Antibody variants against CutA

The target is the divalent-cation tolerance protein CutA from Rhabditida: MSILRVVYITVPNENVANTLARSFVEKKLAACVNIVSNVKSVYEWEGKLSEDNELLLIVKTQQSHLESLQEELKQNHPYEVPEFVALPIDYASEPYGKWMLEQTKNK

The starting antibody Fv, numbered sequentially along each chain (HC marks heavy-chain residues, LC light-chain residues, and unmarked residues are the target's): VH: EVQLVESGGGVVQPGGSLRLSCVASGFSVSSANMNWVRQAPGKGLEWVAFVRVVGGDKYYAESVRGRFTISRDDSKNTVFLQMDSLRPEDTAIYYCAKQPFNGPRQASLLYFEHWGQGTLVTVSS VL: QSALTQPASVSGSPGQSITISCTGTTSDVISLDFVSWYQQHPGKAPKAIIFDVSKRPSGISNRFSGSKFGNTASLTISGLQAEDEADYYCAALGRNRRILFGGGTKVTVL

Structure prediction before any mutation:
């Protein structure tokens, strides 16, 4: 249970979102990827406030796969520095947590 | 003024090696994604390799993976393409090309905003 | 090169508009939202004429415009002129950070 992770990744459009989500699941780097549309991102760059329309990937995985997941992201994400923020899952229901581990089992 | 000047092309036998250089002026090679793009005689453009600003990661076309190495020397403001195990199908004009770096949340865009004039590599038996 | 299909040639008379298509497959092309177009005259290096689908670099005539719809990007040249006779290439982002070029389109001004 404490080895479970959720990762937040933002992407610029649906094609990138679908490409990454399919790749993560097919390669067993993630058990599930939620794709959340209509995300407004607000940040500052070079002294100017910027706003982008993006999508959010919520990636369910385990700690041992974070480096491989980040490498897959880097290979297939158009940004220079893609967002990759991993949080520990403090609690998952036992059946769901077991399912996550099984879906990311081995390779 | 941004300029890119390639050199190091020539005639080489199959299995040989060459090192191409691209000397930049008007910007630092460490501040831009730098690319090699080739064009075989009478053919279209083929991307070969690039080195990323952030982290210095290197990416290669499948046709050259394991044989070519891109690198840069910031002190000489120069990008290199080391080409080993050359094949006749590597015969091409090799262009150095610069992409802008507009920040970490920007796409690694397909905007090759500056090109050199190219250097010819001929691989013939 | 897989993924990006362009017509081999397009022709038009001076003053006409022509359109060059660039069609992606779903297997290797991540997105056409970053498509760029390059013009190349014989013996010369390529030159960017469109980036990010529809933006023009400084110094590029507004006779050049770009668009996309579905899985196809298009370059339109209006008011066709003799100096527009060149080869034109689209580029798109592919999987594994590959950069994909179309096969090129020769534009002939009649």
């Amino acid at each position: 249970m404490s080895i479970l992770r959720v990762v937040y990744i933002t992407v610029p459009n649906e094609n990138v979102a679908n490409t990454l989500a399919r790749s993560f699941v097919e390669k067993k780097l993630a058990a599930c990827v939620n794709i959340v549309s209509n995300v407004k991102s607000v940040y500052e760059w070079e002294g100017k406030l910027s706003e982008d329309n993006e999508l959010l990937l919520i990636v369910k995985t385990q700690q041992s796969h974070l480096e491989s997941l980040q490498e897959e992201l880097k290979q297939n994400h158009p940004y220079e520095v893609p967002e990759f923020v991993a949080l520990p899952i403090d609690y998952a229901s036992e059946p769901y947590g077991k399912w996550m581990l099984e879906q990311t089992k081995n390779k | 003024e941004v300029q890119l000047v390639e050199s190091g092309g020539g005639v080489v036998q199959p299995g040989g090696s060459l090192r191409l250089s691209c000397v930049a002026s008007g910007f630092s090679v460490s501040s831009a994604n730098m690319n090699w793009v080739r064009q075989a005689p009478g053919k279209g453009l083929e991307w070969v390799a690039f080195v990323r600003v952030v982290g210095g990661d290197k990416y290669y076309a499948e046709s050259v993976r394991g044989r070519f190495t891109i690198s840069r020397d910031d002190s000489k403001n120069t990008v290199f393409l080391q080409m080993d195990s050359l094949r006749p199908e590597d015969t091409a004009i090799y262009y150095c090309a610069k992409q802008p770096f507009n920040g970490p949340r920007q796409a690694s865009l397909l905007y090759f905003e500056h090109w050199g004039q190219g250097t010819l590599v001929t691989v013939s038996s | 090169q897989s993924a990006l299909t362009q017509p081999a040639s397009v022709s038009g008379s001076p003053g006409q508009s022509i359109t060059i298509s660039c069609t992606g497959t779903t297997s290797d092309v991540i997105s056409l939202d970053f498509v760029s177009w390059y013009q190349q005259h014989p013996g010369k290096a390529p030159k960017a004429i469109i980036f990010d689908v529809s933006k023009r670099p400084s110094g590029i005539s507004n006779r050049f415009s770009g668009s996309k719809f579905g899985n196809t990007a298009s370059l339109t040249i209006s008011g066709l002129q003799a100096e527009d006779e060149a080869d034109y290439y689209c580029a798109a982002l592919g999987r594994n950070r590959r950069i994909l070029f179309g096969g090129g389109t020769k534009v002939t001004v009649l």

All structures and binding effects here are computed predictions, not measurements.

1. Problem: Is L to F at LC position 93 predicted to strengthen the hold on the target? Solution: Yes, predicted binding strengthens. In CDR-L3, leucine only grazes P78, whereas phenylalanine rests against N76, H77 and P78, where a target helix runs into a loop. HC L109 also comes to lie against P78. The broad ring probably covers surface that leucine leaves open. This variant becomes the running best.

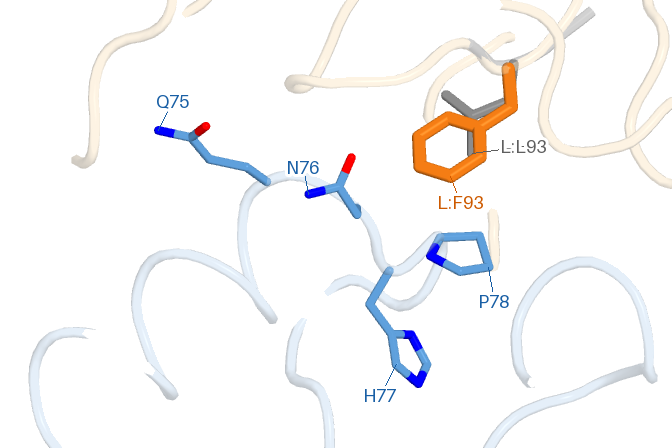
L to F at LC position 93 near Q75, N76, H77 and P78, with the old side chain gray, the new one orange and target residues blue. Dashes in these pictures mark polar contacts in a single prediction; the text follows the consensus of the predictions, so the two can differ.

2. Problem: Would a variant with R to K at HC position 52 and L to Y at HC position 109 be expected to bind better or worse than the running best? Solution: Neither; it is predicted to be about the same. In CDR-H2, lysine keeps arginine's hydrogen bond to the E80 backbone and leans on that residue, but drops the bond to K74. In CDR-H3, tyrosine gives up leucine's contact with P78. New backbone bonds from HC V53 and HC V54 to E80 may offset these losses. Neither change is kept.

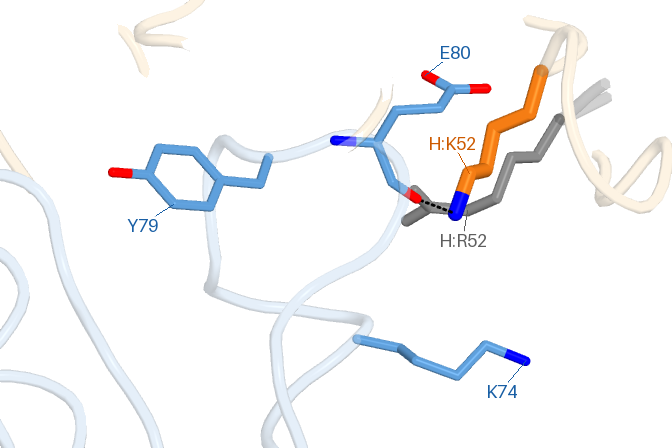
R to K at HC position 52, with K74, Y79 and E80.

3. Problem: Evaluate R to K at both LC positions 95 and 97: better, worse or equivalent in predicted binding? Solution: Equivalent, by prediction. Either residue at LC 95 only brushes T19, Q75 and N76. At LC 97, lysine reproduces arginine's bonds to the backbone of K74, Q75 and H77, suggesting that arginine's forked tip is not essential there. The running best stands.

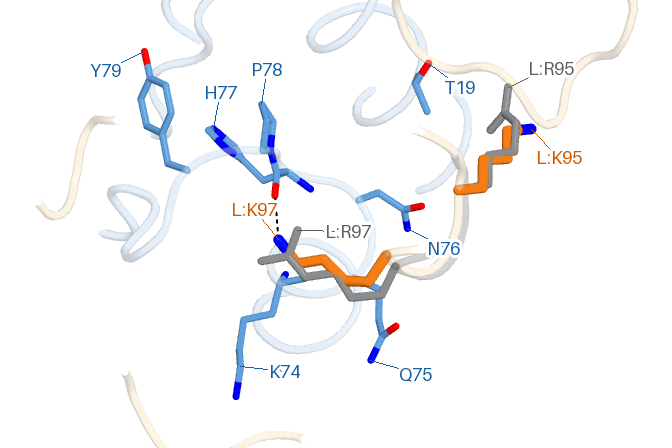
R to K at LC positions 95 and 97, with T19 and the stretch from K74 to Y79.

4. Problem: Does a variant with F to I at HC position 101, Q to T at HC position 106, N to R at LC position 96 and R to N at LC position 97 improve predicted binding? Solution: Yes, an improvement is predicted. LC R96 adds a salt bridge to E72 and lies along Q75, though it approaches the like-charged K27. LC N97 preserves the bonds to the target's backbone. HC I101 keeps contact with E80 but not W45, and HC T106 loses a backbone bond to E80. The salt bridge is a plausible contributor, but no change can be credited alone. All four carry forward.

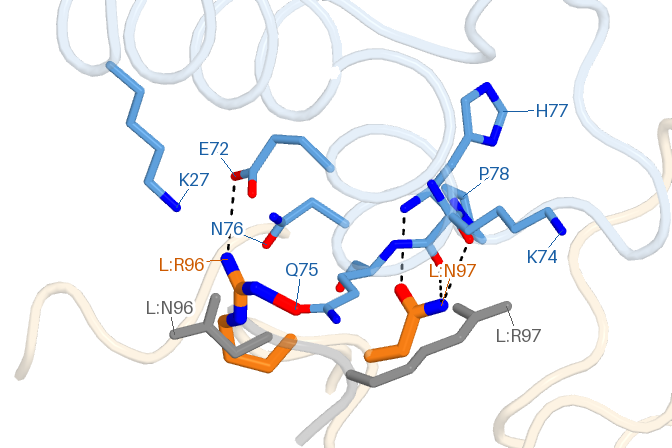
N to R at LC position 96 and R to N at LC position 97, with K27, E72 and K74 through P78.

5. Problem: Thinking about N to R at HC position 102. Worth it? Solution: Probably not; binding is predicted to fall sharply. Both residues in this CDR-H3 position bond to W45 through their backbone, so the new charge gains no partner. HC R105 picks up a bond to S41, while HC P104 loses its backbone bond to E80 and LC N97 leaves N76. These shifts hardly explain so large a drop. The change is set aside.

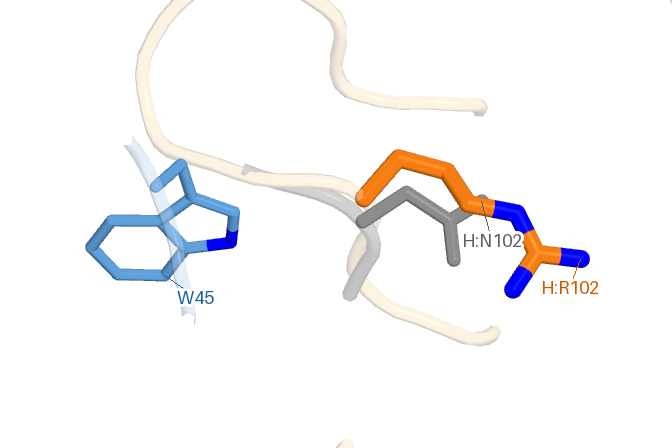
N to R at HC position 102, beside W45.

6. Problem: Is N to R at HC position 102, together with R to A at LC position 98, predicted to strengthen binding? Solution: No, predicted binding stays roughly where it was. HC 102 retains its backbone bond to W45, HC R105 settles against E54, and neither residue at LC 98 steadily touches the target. Removing the LC arginine appears to cancel the previous penalty, perhaps by restoring the net charge, but direct contacts do not show why. Neither change is kept.

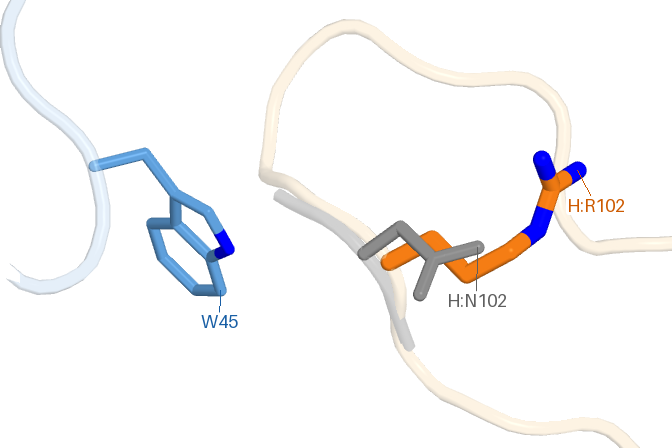
N to R at HC position 102, with W45 drawn.

7. Problem: Would V to Y at HC position 54 be expected to bind better or worse than the running best? Solution: Neither; the prediction is about the same. The larger CDR-H2 side chain reaches W45 while still touching E80 and V81. However, this position's backbone bond to E80 disappears, as does the bond from HC R52 to Y79. Extra surface seems to be traded for hydrogen bonds, and valine stays.

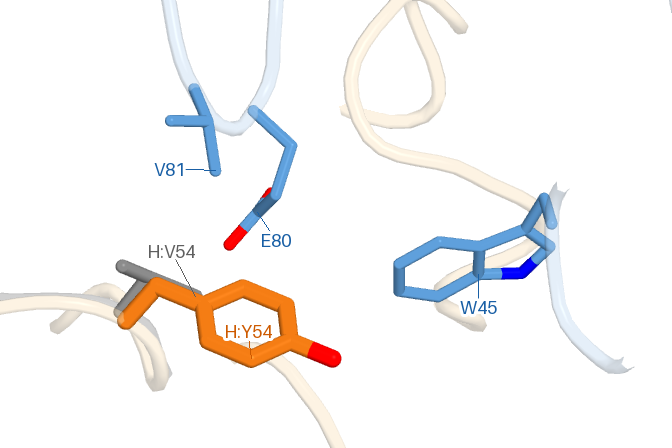
V to Y at HC position 54, with W45, E80 and V81.

8. Problem: Evaluate L to G at HC position 109 with I to T at LC position 99: better, worse or equivalent in predicted binding? Solution: A much better binder is predicted. Glycine gives up leucine's contact with P78, and LC 99 has no lasting target contact before or after. Elsewhere, HC R105 bonds to S41, HC A107 meets P12, and LC S31 replaces LC I30 against N15. Less bulk and a more flexible backbone may let the loops settle differently, though the contacts explain neither the size of the gain nor which change supplies it. Both join the running best.

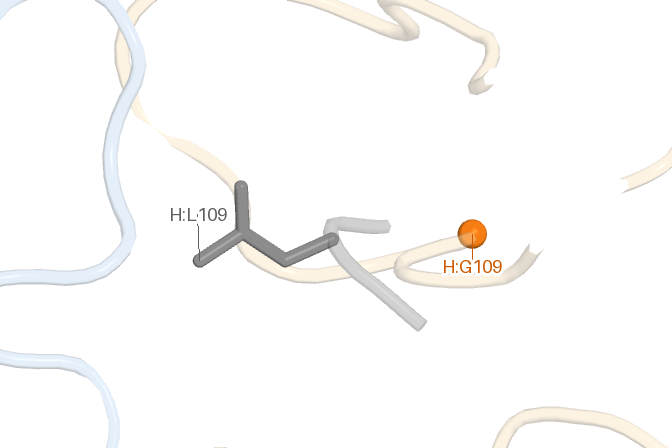
L to G at HC position 109, with the old binder laid onto the new pose and no target residue near enough to draw.

9. Problem: Does a variant with S to A at HC position 28, T to Q at HC position 106, V to G at LC position 35 and N to R at LC position 97 improve predicted binding? Solution: No, a regression is predicted. HC 28 and LC 35 remain off the interface, and HC 106 stays at its fringe. Arginine at LC 97 lacks asparagine's bond to the K74 backbone and one of its bonds to Q75. HC R52 also shifts, losing its salt bridge to E80. These losses may matter, but blame cannot be divided, and all four changes are dropped.

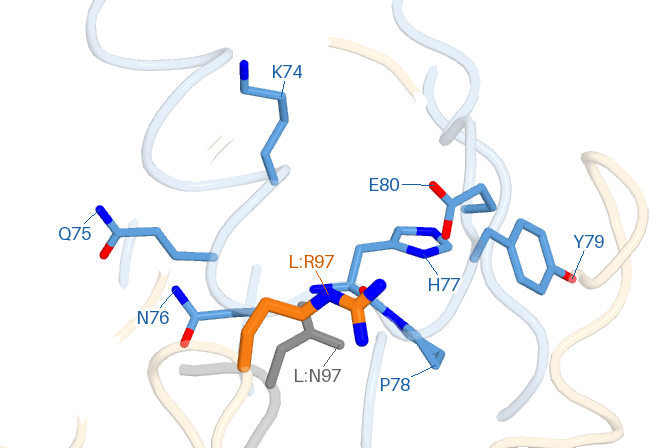
N to R at LC position 97, with K74 through E80.

10. Problem: Thinking about T to S at HC position 106 with N to R at LC position 97. Worth it? Solution: Probably not; predicted binding falls. Serine, like threonine, only skims the target. Arginine reaches the P78 backbone but again gives up bonds to K74 and Q75, while HC R52 loses its bond to H77. The repeat suggests that compact asparagine suits this end of the helix, although HC 106 changes both times. The running best stands.

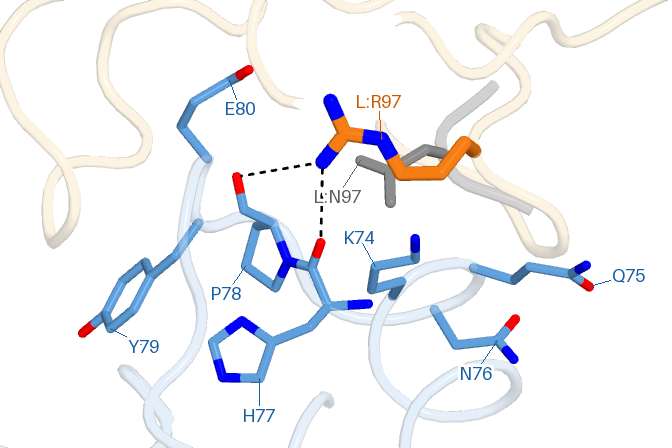
N to R at LC position 97, beside the stretch from K74 to E80.

11. Problem: Are N to S at HC position 102, G to P at HC position 103, T to E at HC position 106 and R to F at LC position 95 together predicted to strengthen binding? Solution: No, predicted binding gets weaker. HC P103 gains contact with W45 and LC F95 with N76, while HC S102 loses a faint touch on W45. HC E106 presses against D52, bringing two negative charges together, and HC P104 loses its backbone bonds to E80 and V81. Repulsion and a reshaped CDR-H3 could both contribute. None is kept.

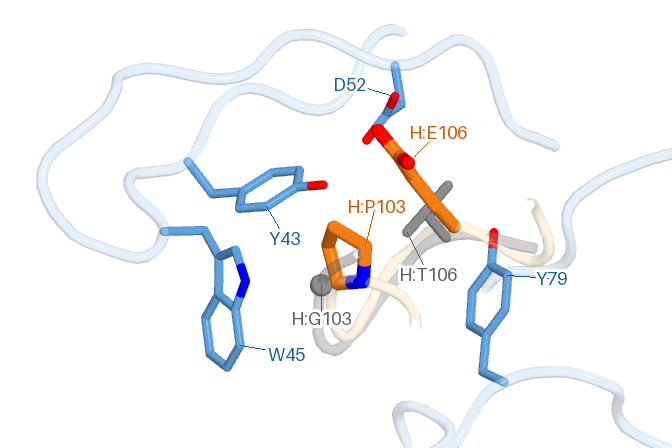
G to P at HC position 103 and T to E at HC position 106, with Y43, W45, D52 and Y79.

12. Problem: Would G to I at HC position 103 with P to V at HC position 104 be expected to bind better or worse than the running best? Solution: Worse, by prediction. Both new side chains touch W45, but valine lacks proline's contact with V81 and its backbone bonds to E80 and V81. The glycine and proline pair probably shapes a turn that presents the backbone to the target loop, so added hydrophobic contact seems a poor substitute. The original pair stays.

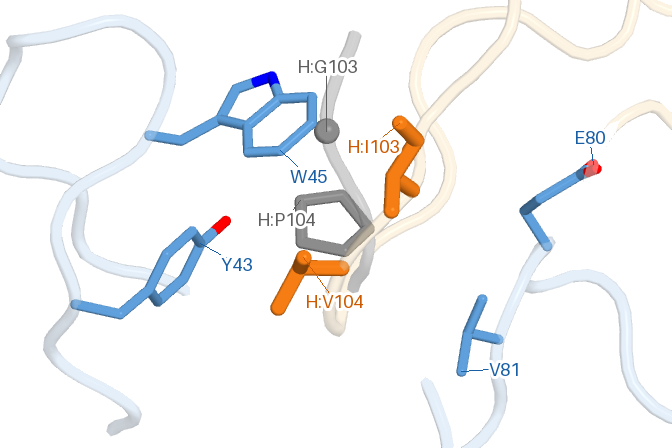
G to I at HC position 103 and P to V at HC position 104, with Y43, W45, E80 and V81.

13. Problem: Evaluate G to E at HC position 55 with N to R at HC position 102: better, worse or equivalent in predicted binding? Solution: The prediction is equivalent. Glutamate forms a salt bridge to K74 where glycine made no contact. Arginine, replacing a light touch on W45, bridges to E80 and bonds to the P78 backbone. Meanwhile HC V53 and HC V54 lose their bonds to E80, and HC R52 its bond to H77, which may cancel the gains. Neither change carries forward.

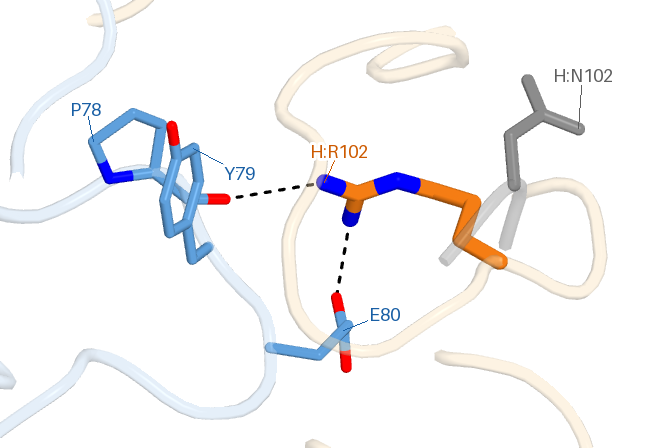
N to R at HC position 102, with P78, Y79 and E80.

14. Problem: Does a variant with Y to N at HC position 59, I to V at HC position 101, F to H at LC position 34 and F to Y at LC position 93 improve predicted binding? Solution: No, a large regression is predicted. HC N59 loses tyrosine's hold on K74 and Q75, and LC H34, in CDR-L1, no longer covers P12 and P78. HC V101 still touches E80, though HC R52 loses its salt bridge there. LC Y93 swaps close contact with N76 and H77 for bonds to their backbone. Losing two aromatic contacts is a likely cause, but neither is tested alone. All four are discarded.

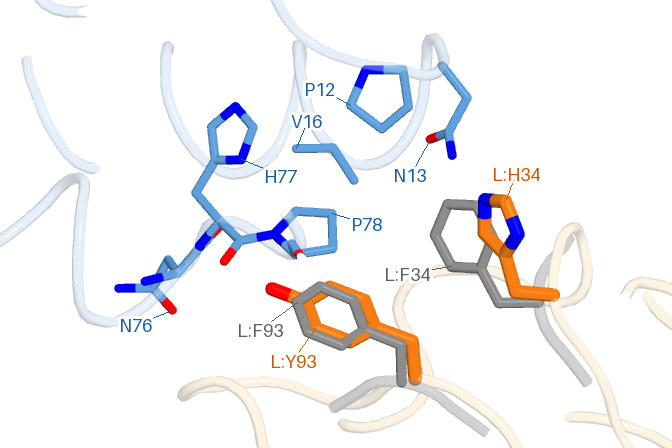
F to H at LC position 34 and F to Y at LC position 93, with P12, N13, V16, N76, H77 and P78.

15. Problem: Thinking about S to A at HC position 28 with N to R at HC position 102. Worth it? Solution: Not for binding; no change is expected. HC 28, in CDR-H1, stays clear of the target. Arginine again bridges to E80, while HC R52 loses its bond to H77 and LC S31 leaves N15. Since HC R52 already pairs with E80, a second positive charge may add little. The running best stands.

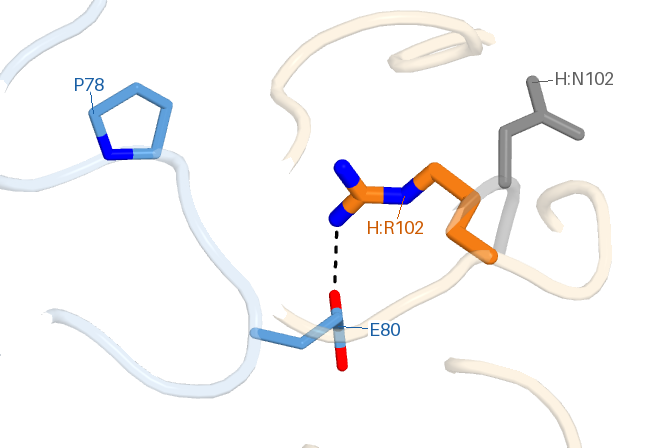
N to R at HC position 102, with P78 and E80.

The best design overall is variant 8, which also carries the changes from variants 1 and 4 and is predicted to bind far better than the start: VH: EVQLVESGGGVVQPGGSLRLSCVASGFSVSSANMNWVRQAPGKGLEWVAFVRVVGGDKYYAESVRGRFTISRDDSKNTVFLQMDSLRPEDTAIYYCAKQPINGPRTASGLYFEHWGQGTLVTVSS VL: QSALTQPASVSGSPGQSITISCTGTTSDVISLDFVSWYQQHPGKAPKAIIFDVSKRPSGISNRFSGSKFGNTASLTISGLQAEDEADYYCAAFGRRNRTLFGGGTKVTVL

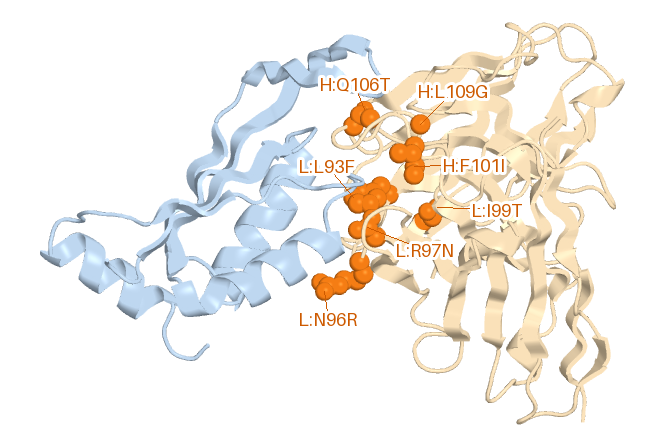
The whole final complex, with the target pale blue, the binder pale orange and side chains that differ from the start as orange spheres.

The predictions favor a binder that follows the target's helix end and loop from K74 to V81. Aromatic rings suit this surface: LC F93 and LC F34 on P78, and HC Y59 on Q75. Its exposed backbone takes hydrogen bonds from compact, polar LC N97 and from the turn formed by HC G103 and HC P104. Complementary charges surround it, with HC R52 at E80, HC R105 at E54 and E83, LC R96 at E72 and HC D57 at K74. Glycine at HC 109 and threonine at LC 99 are favored as a pair, apparently indirectly.

The predictions argue against replacing the turn, shrinking the aromatic contacts or placing an acid beside D52, though each was tried only in combination. Arginine at HC 102 never brings a predicted gain, and extra salt bridges or bulk seem to offer little when they displace existing backbone bonds.